Antibody Fv mutants against TsaE

The target is tRNA threonylcarbamoyladenosine biosynthesis protein TsaE from Gammaproteobacteria: MQIKLRNTEATEAFGAELSRLLPHKCLIFLKGQLGAGKTTLVRGLLRAFGHQGAVKSPTYTLVEEYMSNGRAVIHFDLYRLSDPEELEWIGINDYLDQDAVCLIEWPEMGEGFLPEPDLVLTLSVVGQERNLKVETSNLSVKNFLSSVIKQRHTAIL

The starting Fv, numbered sequentially along each chain: VH: QVQLVQSGAEVKKPGSSVKVSCKASGGTSSYRSISWVRQAPGQGLEWMGRILYIFEFTNYAQKFQGRVTITADKSTSTAYMELSSLRSEDTAVYYCAREGYNGGNPIVSFAYWGQGTLVTVSS VL: DIQMTQSPSSVSASVGDRVTITCRASQGNYNRLAWYQQTPGKAPKLLIYAASNLQSGVPSRFSGSGSGTDFTLTISSLQPEDFATYYCQQEEGYILTFGPGTKVDIK

Co-folded model of the target and the binder:
Amino acid sequence: MQIKLRNTEATEAFGAELSRLLPHKCLIFLKGQLGAGKTTLVRGLLRAFGHQGAVKSPTYTLVEEYMSNGRAVIHFDLYRLSDPEELEWIGINDYLDQDAVCLIEWPEMGEGFLPEPDLVLTLSVVGQERNLKVETSNLSVKNFLSSVIKQRHTAIL
Amino acid sequence: QVQLVQSGAEVKKPGSSVKVSCKASGGTSSYRSISWVRQAPGQGLEWMGRILYIFEFTNYAQKFQGRVTITADKSTSTAYMELSSLRSEDTAVYYCAREGYNGGNPIVSFAYWGQGTLVTVSS
Amino acid sequence: DIQMTQSPSSVSASVGDRVTITCRASQGNYNRLAWYQQTPGKAPKLLIYAASNLQSGVPSRFSGSGSGTDFTLTISSLQPEDFATYYCQQEEGYILTFGPGTKVDIK
Repeated sequence: MQIKLRNTEATEAFGAELSRLLPHKCLIFLKGQLGAGKTTLVRGLLRAFGHQGAVKSPTYTLVEEYMSNGRAVIHFDLYRLSDPEELEWIGINDYLDQDAVCLIEWPEMGEGFLPEPDLVLTLSVVGQERNLKVETSNLSVKNFLSSVIKQRHTAIL
Repeated sequence: QVQLVQSGAEVKKPGSSVKVSCKASGGTSSYRSISWVRQAPGQGLEWMGRILYIFEFTNYAQKFQGRVTITADKSTSTAYMELSSLRSEDTAVYYCAREGYNGGNPIVSFAYWGQGTLVTVSS
Repeated sequence: DIQMTQSPSSVSASVGDRVTITCRASQGNYNRLAWYQQTPGKAPKLLIYAASNLQSGVPSRFSGSGSGTDFTLTISSLQPEDFATYYCQQEEGYILTFGPGTKVDIK
């Protein structure tokens, strides 16, 4: 399923709506080029859980952990991962076993060492807008997106 | 200080339609969500539907599906609820409501309510 | 569809009493339960969100607890302004449902 996000505000708002749809434990892969809006989406989700501080991708630290209003979020950025086997050294499975929403930017850098995700979000640049491709088995997310797509298609006629 | 101000009371005949407005002011000016809730005399609260403004998405309670239309006008910061094919059972106070924020956390609950609009359906 | 019940449907109480109101959903949710207070002729007022969080400006005598399908609103020491009707409300799949209400009357 695909939707268009008009600006940064829409990208953050999508992250906020995900916070209402996701279970406490969920693995999310975030794909897209540098500057496509992955961290902007994560910021929207974290602020919706009540986080008030800065949100930066943990490109050098690999992982950043958050706890807000009883919701745990673990944000990974694998961009600088030199060998996927490093995921075992940092104890990735211990993080993924937690009752938390795990967000992994650049999951392709960890190919072969990551489990199947619950949600794959792919952001691509289209002019000043972003195209968001969503792949998931989560029924709440599917139903929300299907309804948005259906209503936008009908309204544009 | 978000304020929601609704249009005035209306008297309608059975079979007609009513359109109630809800203008937001104060606080952040962007709408994210506006819901409509009604209350018949001596009865409880009944959620009718919602508009998610930034996604141009609406969803309705099954009871009202096909009779209710919720819209918004970005330029005037105003949401509308239209209920068609009115019956005497539609006599109620109609509220608009908006989710609040607490310390930058959007709460999934209605912190802001309009004053209510009485719609009376009688012959 | 999720159905909500509240118990009791009404209660007579005196100033200073402890009042407990329960709300039950037919299906569990993600802690997205709210409590509202309504006095006659006025819009509802949010008291508790996310089952247990006190809304800003609400007196600390109000508290919420529970999870899954069973939730409780407690007024630790009833005040004259607390005589009202109380509604629980939940959200599941962007569908919102209110409980039928509990009326708290002066004894």

All structures and outcomes here are computed predictions, and none has been tested by experiment.

The first mutant pairs heavy-chain p.Phe57Val with p.Gly103Tyr and is predicted to be harmless, with no clear gain. In CDR-H2, Val57 keeps the phenylalanine's contact with target Ser147 and Val148 but no longer reaches Phe144 or Gln151. In CDR-H3, Tyr103 meets target Arg47, where glycine had no lasting partner. Gains and losses may cancel, and the starting design stays.

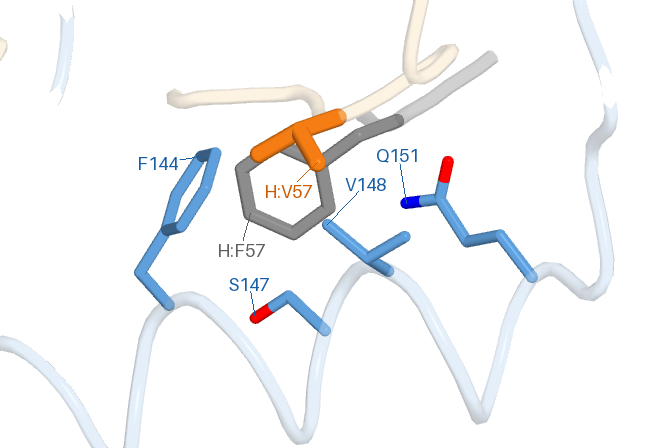
Heavy-chain p.Phe57Val near target Phe144, Ser147, Val148 and Gln151, with the old side chain gray, the new one orange and target residues blue. Each close-up shows one of several predicted models, with close polar atoms joined by dashes; some don't hold up in repeat predictions, and the text doesn't count them.

Combining heavy-chain p.Phe57Tyr, p.Glu99Asn, p.Asn105Thr and p.Pro106Arg gives a large predicted loss against the start. The mutant cannot be placed reliably on the target. Asn99 lacks the charge that paired Glu99 with target Arg20, and Arg106 brings a positive charge near target Arg47. Either could matter, but their effects cannot be separated.

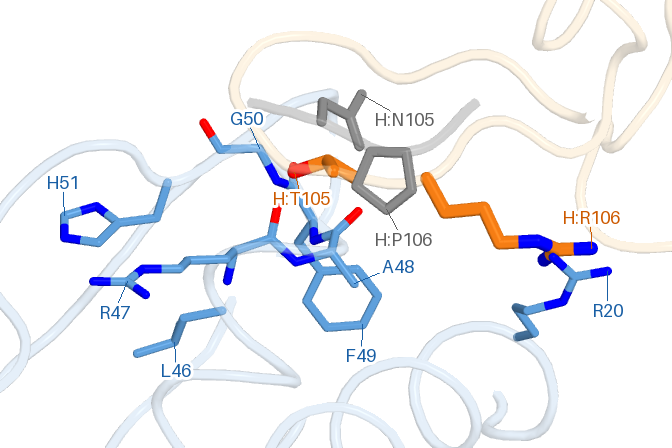
Heavy-chain p.Asn105Thr and p.Pro106Arg laid onto the earlier pose, near target Arg20, Arg47 and Ala48.

Heavy-chain p.Phe55Ala alone is predicted to weaken binding greatly. Phe55, in CDR-H2, lies against target Ala13, Phe14 and Glu17, and with alanine there the binding mode becomes uncertain. A methyl group is probably too small to cover this largely nonpolar stretch of helix.

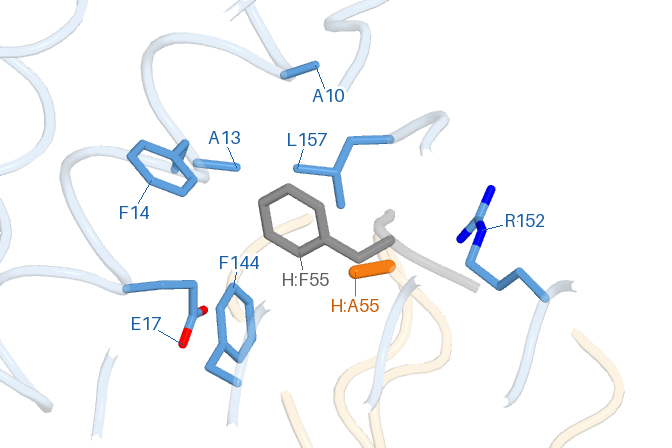
Heavy-chain p.Phe55Ala near target Ala13, Phe14 and Glu17.

A mutant with heavy-chain p.Ile54Phe, p.Phe55Val and p.Asn105Leu plus light-chain p.Glu91Asp is computed to be very unfavorable. No dependable complex emerges. The mutations enlarge the residue facing target Glu9, Ala10 and Ala13, shrink its neighbor at 55, and shorten the light-chain acid that pairs with target Arg20. The loss at 55 may echo the alanine result.

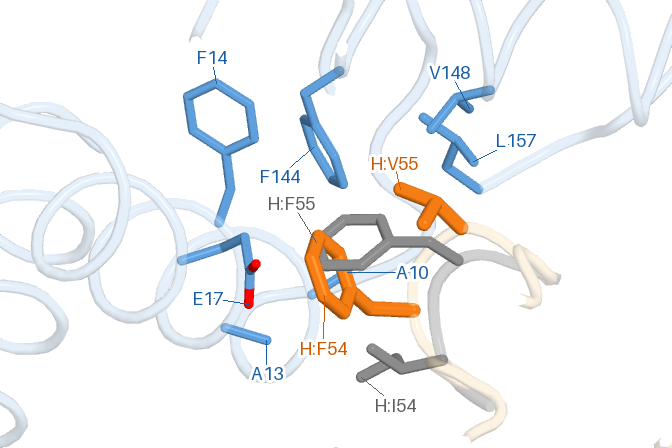
Heavy-chain p.Phe55Val and p.Ile54Phe near target Ala10, Ala13 and Phe14.

Heavy-chain p.Arg32Lys with p.Gly104Leu is expected to hurt. The original residues only graze the target, Arg32 of CDR-H1 at Ala16 and Gly104 of CDR-H3 at Arg47, yet the mutant's placement is uncertain. Such light contacts do not explain the loss, though the loop may need glycine's flexibility.

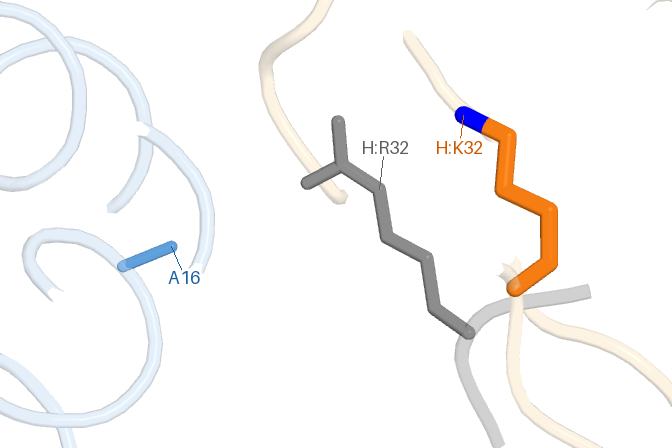
Heavy-chain p.Arg32Lys near target Ala16.

Heavy-chain p.Arg50Tyr, p.Phe55Val and p.Phe57Leu, together with light-chain p.Tyr94Trp, are predicted to be very harmful. Removing Arg50 from beside target Arg20 might ease repulsion, but both CDR-H2 phenylalanines also go, as does the hydroxyl of light-chain Tyr94, a residue hydrogen-bonded to target Glu17. The resulting pose is too uncertain to show which matters.

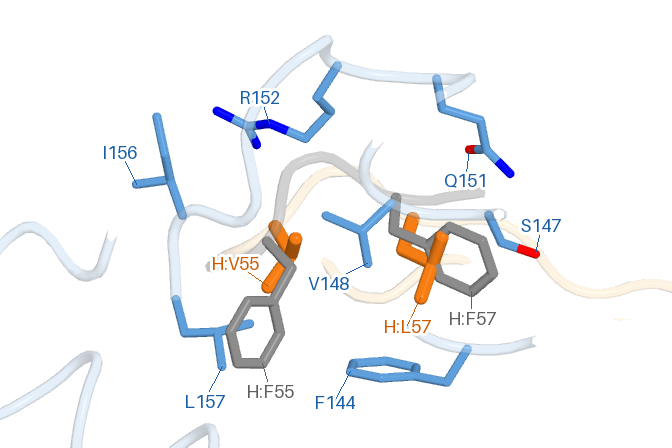
Heavy-chain p.Phe55Val and p.Phe57Leu near target Phe144, Ser147, Val148 and Gln151.

For heavy-chain p.Gly104Ser with p.Pro106Arg, the predicted loss is large. Both original residues brush target Arg47, and the mutant finds no reliable position. Charge repulsion or a reshaped CDR-H3 could be responsible. The starting design remains the best design so far.

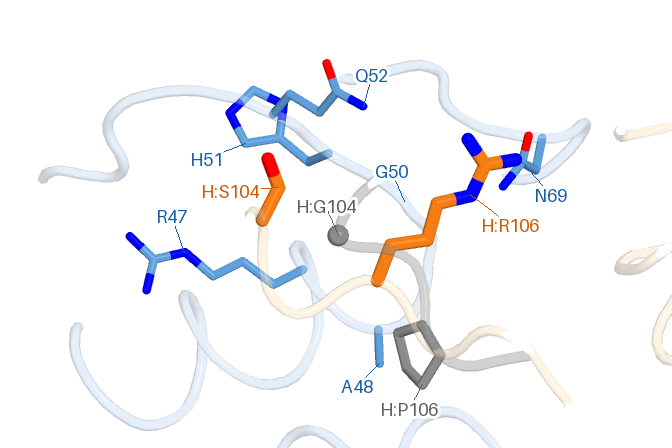
Heavy-chain p.Pro106Arg and p.Gly104Ser near target Arg47 and Ala48.

Heavy-chain p.Ile54Val, p.Gly103Asp and p.Pro106Tyr, with light-chain p.Tyr94Leu, are predicted to strengthen binding. Where proline made only glancing contact, Tyr106 rests against target Ala16, Arg47 and Ala48 and hydrogen-bonds to Arg20. Leu94, in CDR-L3, gives up the hydrogen bond to target Glu17, keeps Leu21 and Phe144, and adds Arg20. Val54 retains only target Ala10, and Asp103 has no steady partner. The tyrosine is a plausible contributor, but the credit is shared, and all four mutations carry forward.

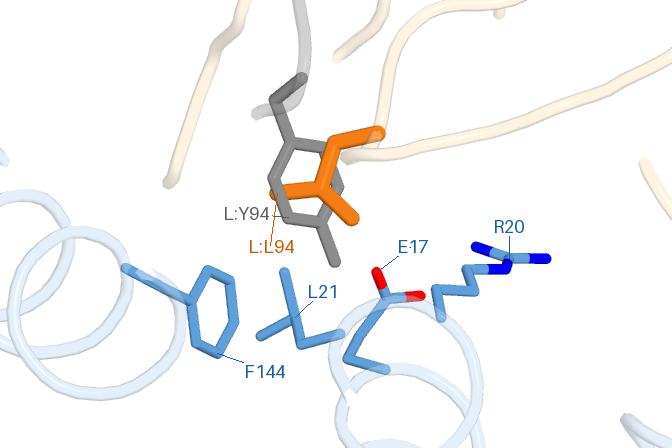
Light-chain p.Tyr94Leu near target Glu17, Arg20, Leu21 and Phe144.

On this new background, heavy-chain p.Phe55Leu brings a large predicted gain. Phe55 has come to touch target Ile3, Leu5, Ala13, Phe14 and Val148, whereas leucine settles against Ala10, Ala13 and Phe14. Heavy-chain Arg50 loses its close approach to target Arg20, although the salt bridge from heavy-chain Glu99 to that arginine also goes. Leucine may fit the helix better than a rigid ring while offering reach that alanine and valine lack. This becomes the best design so far.

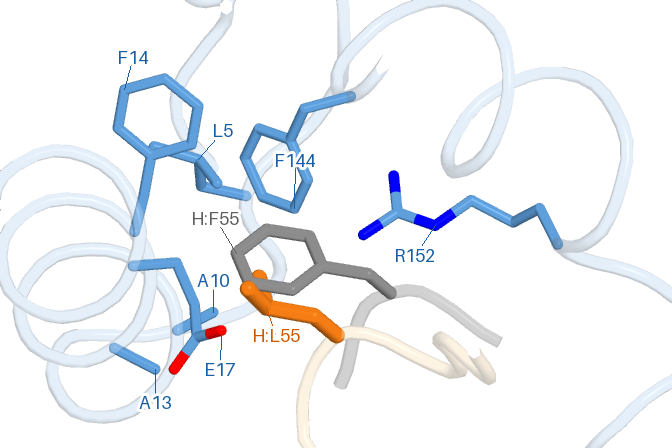
Heavy-chain p.Phe55Leu near target Ala10, Ala13 and Phe14.

Heavy-chain p.Arg50Trp is computed to be strongly unfavorable. In the best design so far, Arg50 of CDR-H2 forms a salt bridge with target Glu17, while tryptophan merely skims Glu17 and Arg20. CDR-H3 also loses contact with target Gly50. The charge pair seems important, so arginine stays.

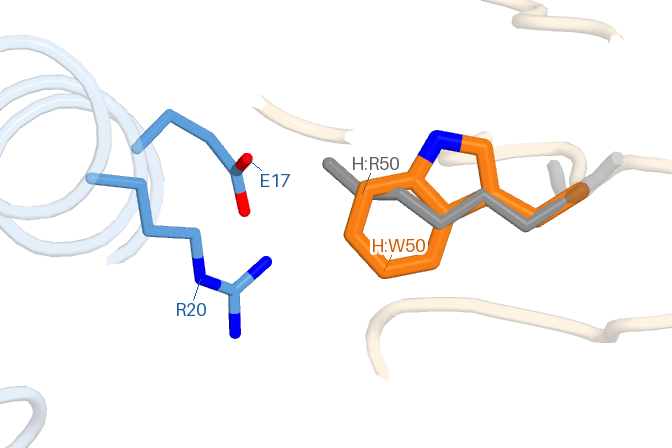
Heavy-chain p.Arg50Trp near target Glu17 and Arg20.

Pairing heavy-chain p.Arg50Ser with p.Gly104Asp is expected to hurt considerably. Ser50 loses the salt bridge to target Glu17, and Asp104 makes no lasting contact, even though the glycine it replaces lay near target Arg47. The missing salt bridge fits the tryptophan result, but the lost glycine may contribute too.

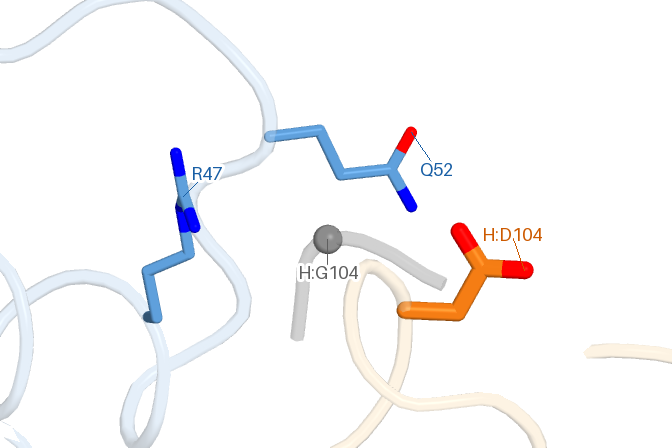
Heavy-chain p.Gly104Asp near target Arg47 and Gln52.

With heavy-chain p.Tyr31Phe and p.Phe57Trp, predicted binding is essentially unchanged. Trp57 keeps target Phe144, Ser147 and Val148 and adds a hydrogen bond to Ser147. In CDR-H1, Phe31 loses the tyrosine's contact with target Ala13 and Ala16. As with valine earlier, position 57 appears tolerant, though a second mutation could mask its effect. Neither mutation is kept.

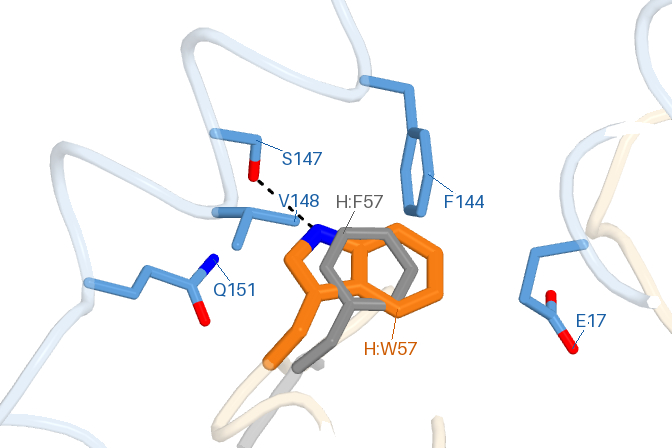
Heavy-chain p.Phe57Trp near target Phe144, Ser147 and Val148.

Heavy-chain p.Arg50Tyr with p.Leu52Asn is predicted to weaken binding. Both new CDR-H2 residues hydrogen-bond to target Glu17, replacing the arginine's salt bridge and the leucine's packing. Heavy-chain contacts with target Ala155 and Ile156 also drop away. Neutral hydrogen bonds may be an incomplete substitute for a positive charge here.

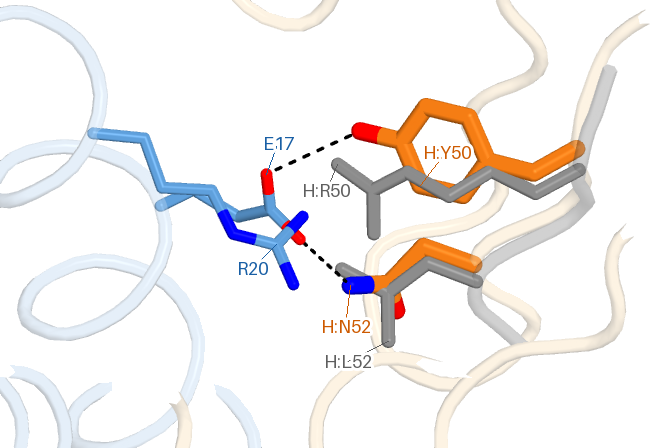
Heavy-chain p.Arg50Tyr and p.Leu52Asn near target Glu17 and Arg20.

A large loss is predicted for heavy-chain p.Ser30Gly, p.Ile51Leu and p.Glu56Leu with light-chain p.Arg32Lys. Leu56 gives up the salt bridge to target Arg6 and contact with Arg152 and Ile156, touching Ala155 instead. Leu51 lets go of the target's C-terminal tail, and Gly30 loses a faint contact with target Glu9. In CDR-L1, Lys32 keeps none of the arginine's contacts with target Ser19, Arg20, Ala48 and Phe49. With so much removed, no single cause stands out.

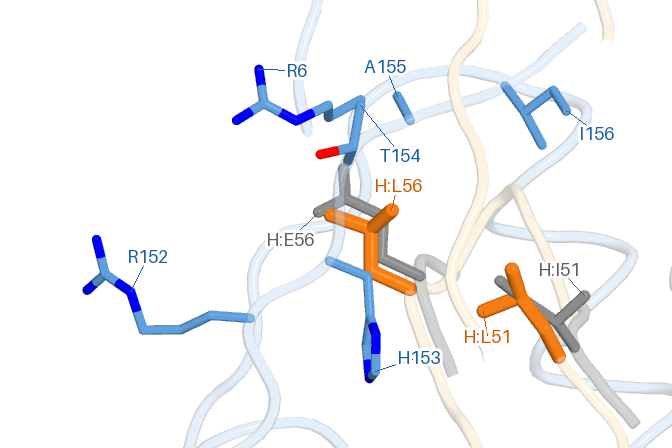
Heavy-chain p.Glu56Leu and p.Ile51Leu near target Arg6, Arg152, Ala155 and Ile156.

Heavy-chain p.Val108Ile with light-chain p.Gly93Lys is predicted to be helpful. Both original residues only brush target Arg20. The larger Ile108, in CDR-H3, now lies against it, and Lys93, in CDR-L3, makes a backbone-to-backbone hydrogen bond with it, so the lysine's charge has no evident role. Light-chain Asn31 also gains a hydrogen bond to target Asn69. A closer fit around target Arg20 may explain the gain, and both mutations join the best design so far.

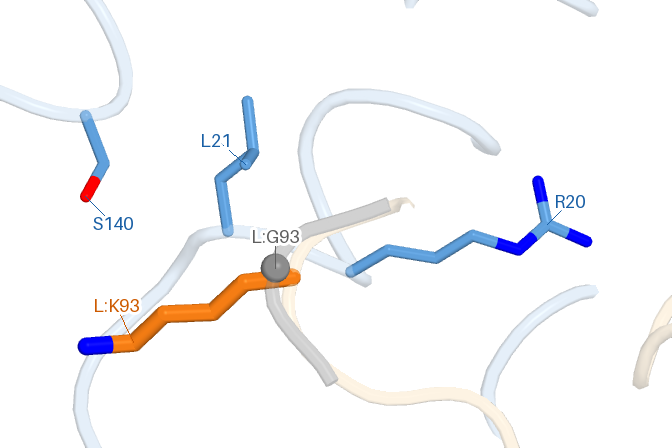
Light-chain p.Gly93Lys near target Arg20 and Leu21.

Light-chain p.Arg32Ile is computed to be unfavorable. Arg32 hydrogen-bonds to the backbone of target Ser19 and leans against Arg20, while isoleucine holds no steady contact. Those interactions apparently outweigh any repulsion from nearby target Arg71. Lysine also lost its contacts here, suggesting that arginine's reach and guanidinium group matter.

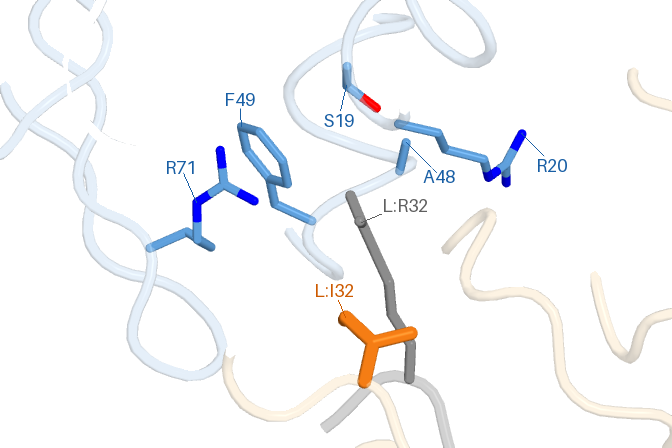
Light-chain p.Arg32Ile near target Ser19, Arg20 and Arg71.

Heavy-chain p.Tyr106Ala with p.Ile108Leu is predicted to be very harmful. Tyr106 hydrogen-bonds to target Glu12, covers Arg47 and Ala48, and makes backbone hydrogen bonds with Arg20 and Arg47. Alanine only grazes target Ala48 and Gly50, and its CDR-H3 neighbors lose contacts too. Since Leu108 still meets target Arg20, the missing tyrosine is the likelier cause, though it is not tested alone.

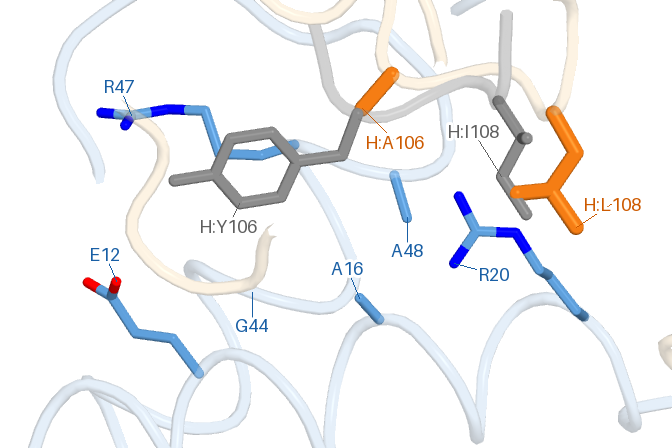
Heavy-chain p.Tyr106Ala and p.Ile108Leu near target Glu12, Arg20, Arg47 and Ala48.

The best design overall carries heavy-chain p.Ile54Val, p.Phe55Leu, p.Gly103Asp, p.Pro106Tyr and p.Val108Ile, with light-chain p.Gly93Lys and p.Tyr94Leu. Its interface is modelled with confidence, and it is predicted to bind far better than the start.

Its sequence is: VH: QVQLVQSGAEVKKPGSSVKVSCKASGGTSSYRSISWVRQAPGQGLEWMGRILYVLEFTNYAQKFQGRVTITADKSTSTAYMELSSLRSEDTAVYYCAREGYNDGNYIISFAYWGQGTLVTVSS VL: DIQMTQSPSSVSASVGDRVTITCRASQGNYNRLAWYQQTPGKAPKLLIYAASNLQSGVPSRFSGSGSGTDFTLTISSLQPEDFATYYCQQEEKLILTFGPGTKVDIK

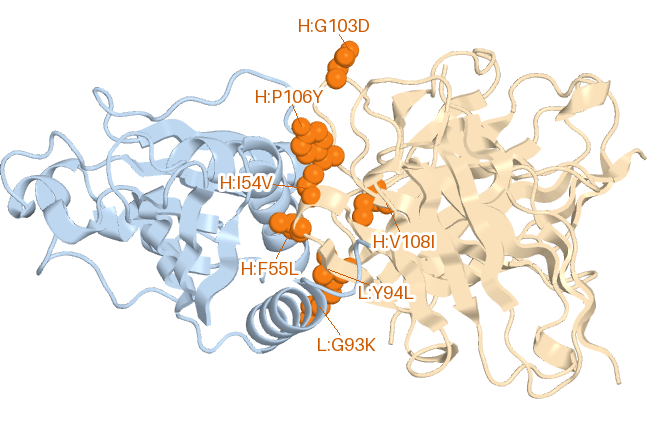
The final complex, with the target pale blue, the binder pale orange and side chains that differ from the start as orange spheres.

The predictions favor a binder built around the target helix running from Glu9 to Leu21. Heavy-chain 55 does best with leucine against target Ala10, Ala13 and Phe14, and heavy-chain 50 with arginine paired to target Glu17. Tyrosine at heavy-chain 106 appears well suited to span target Glu12 and Arg47. Target Arg20 is surrounded by heavy-chain Ile108 and light-chain Arg32, Glu91, Lys93 and Leu94, which supply nonpolar packing, a salt bridge and a backbone hydrogen bond. Heavy-chain Glu56 pairs with target Arg6 and, with nearby framework residues, meets the target's tail, though its value is not isolated. Heavy-chain 57, facing target Ser147 and Val148, seems to accept nonpolar side chains of varied size.

The predictions argue against small residues at heavy-chain 55 and against replacing the arginines at heavy-chain 50 and light-chain 32, even though each sits near a like charge. Arginine or alanine at heavy-chain 106 and replacements for heavy-chain Gly104 also look best avoided, with less certainty because each appears only alongside other mutations.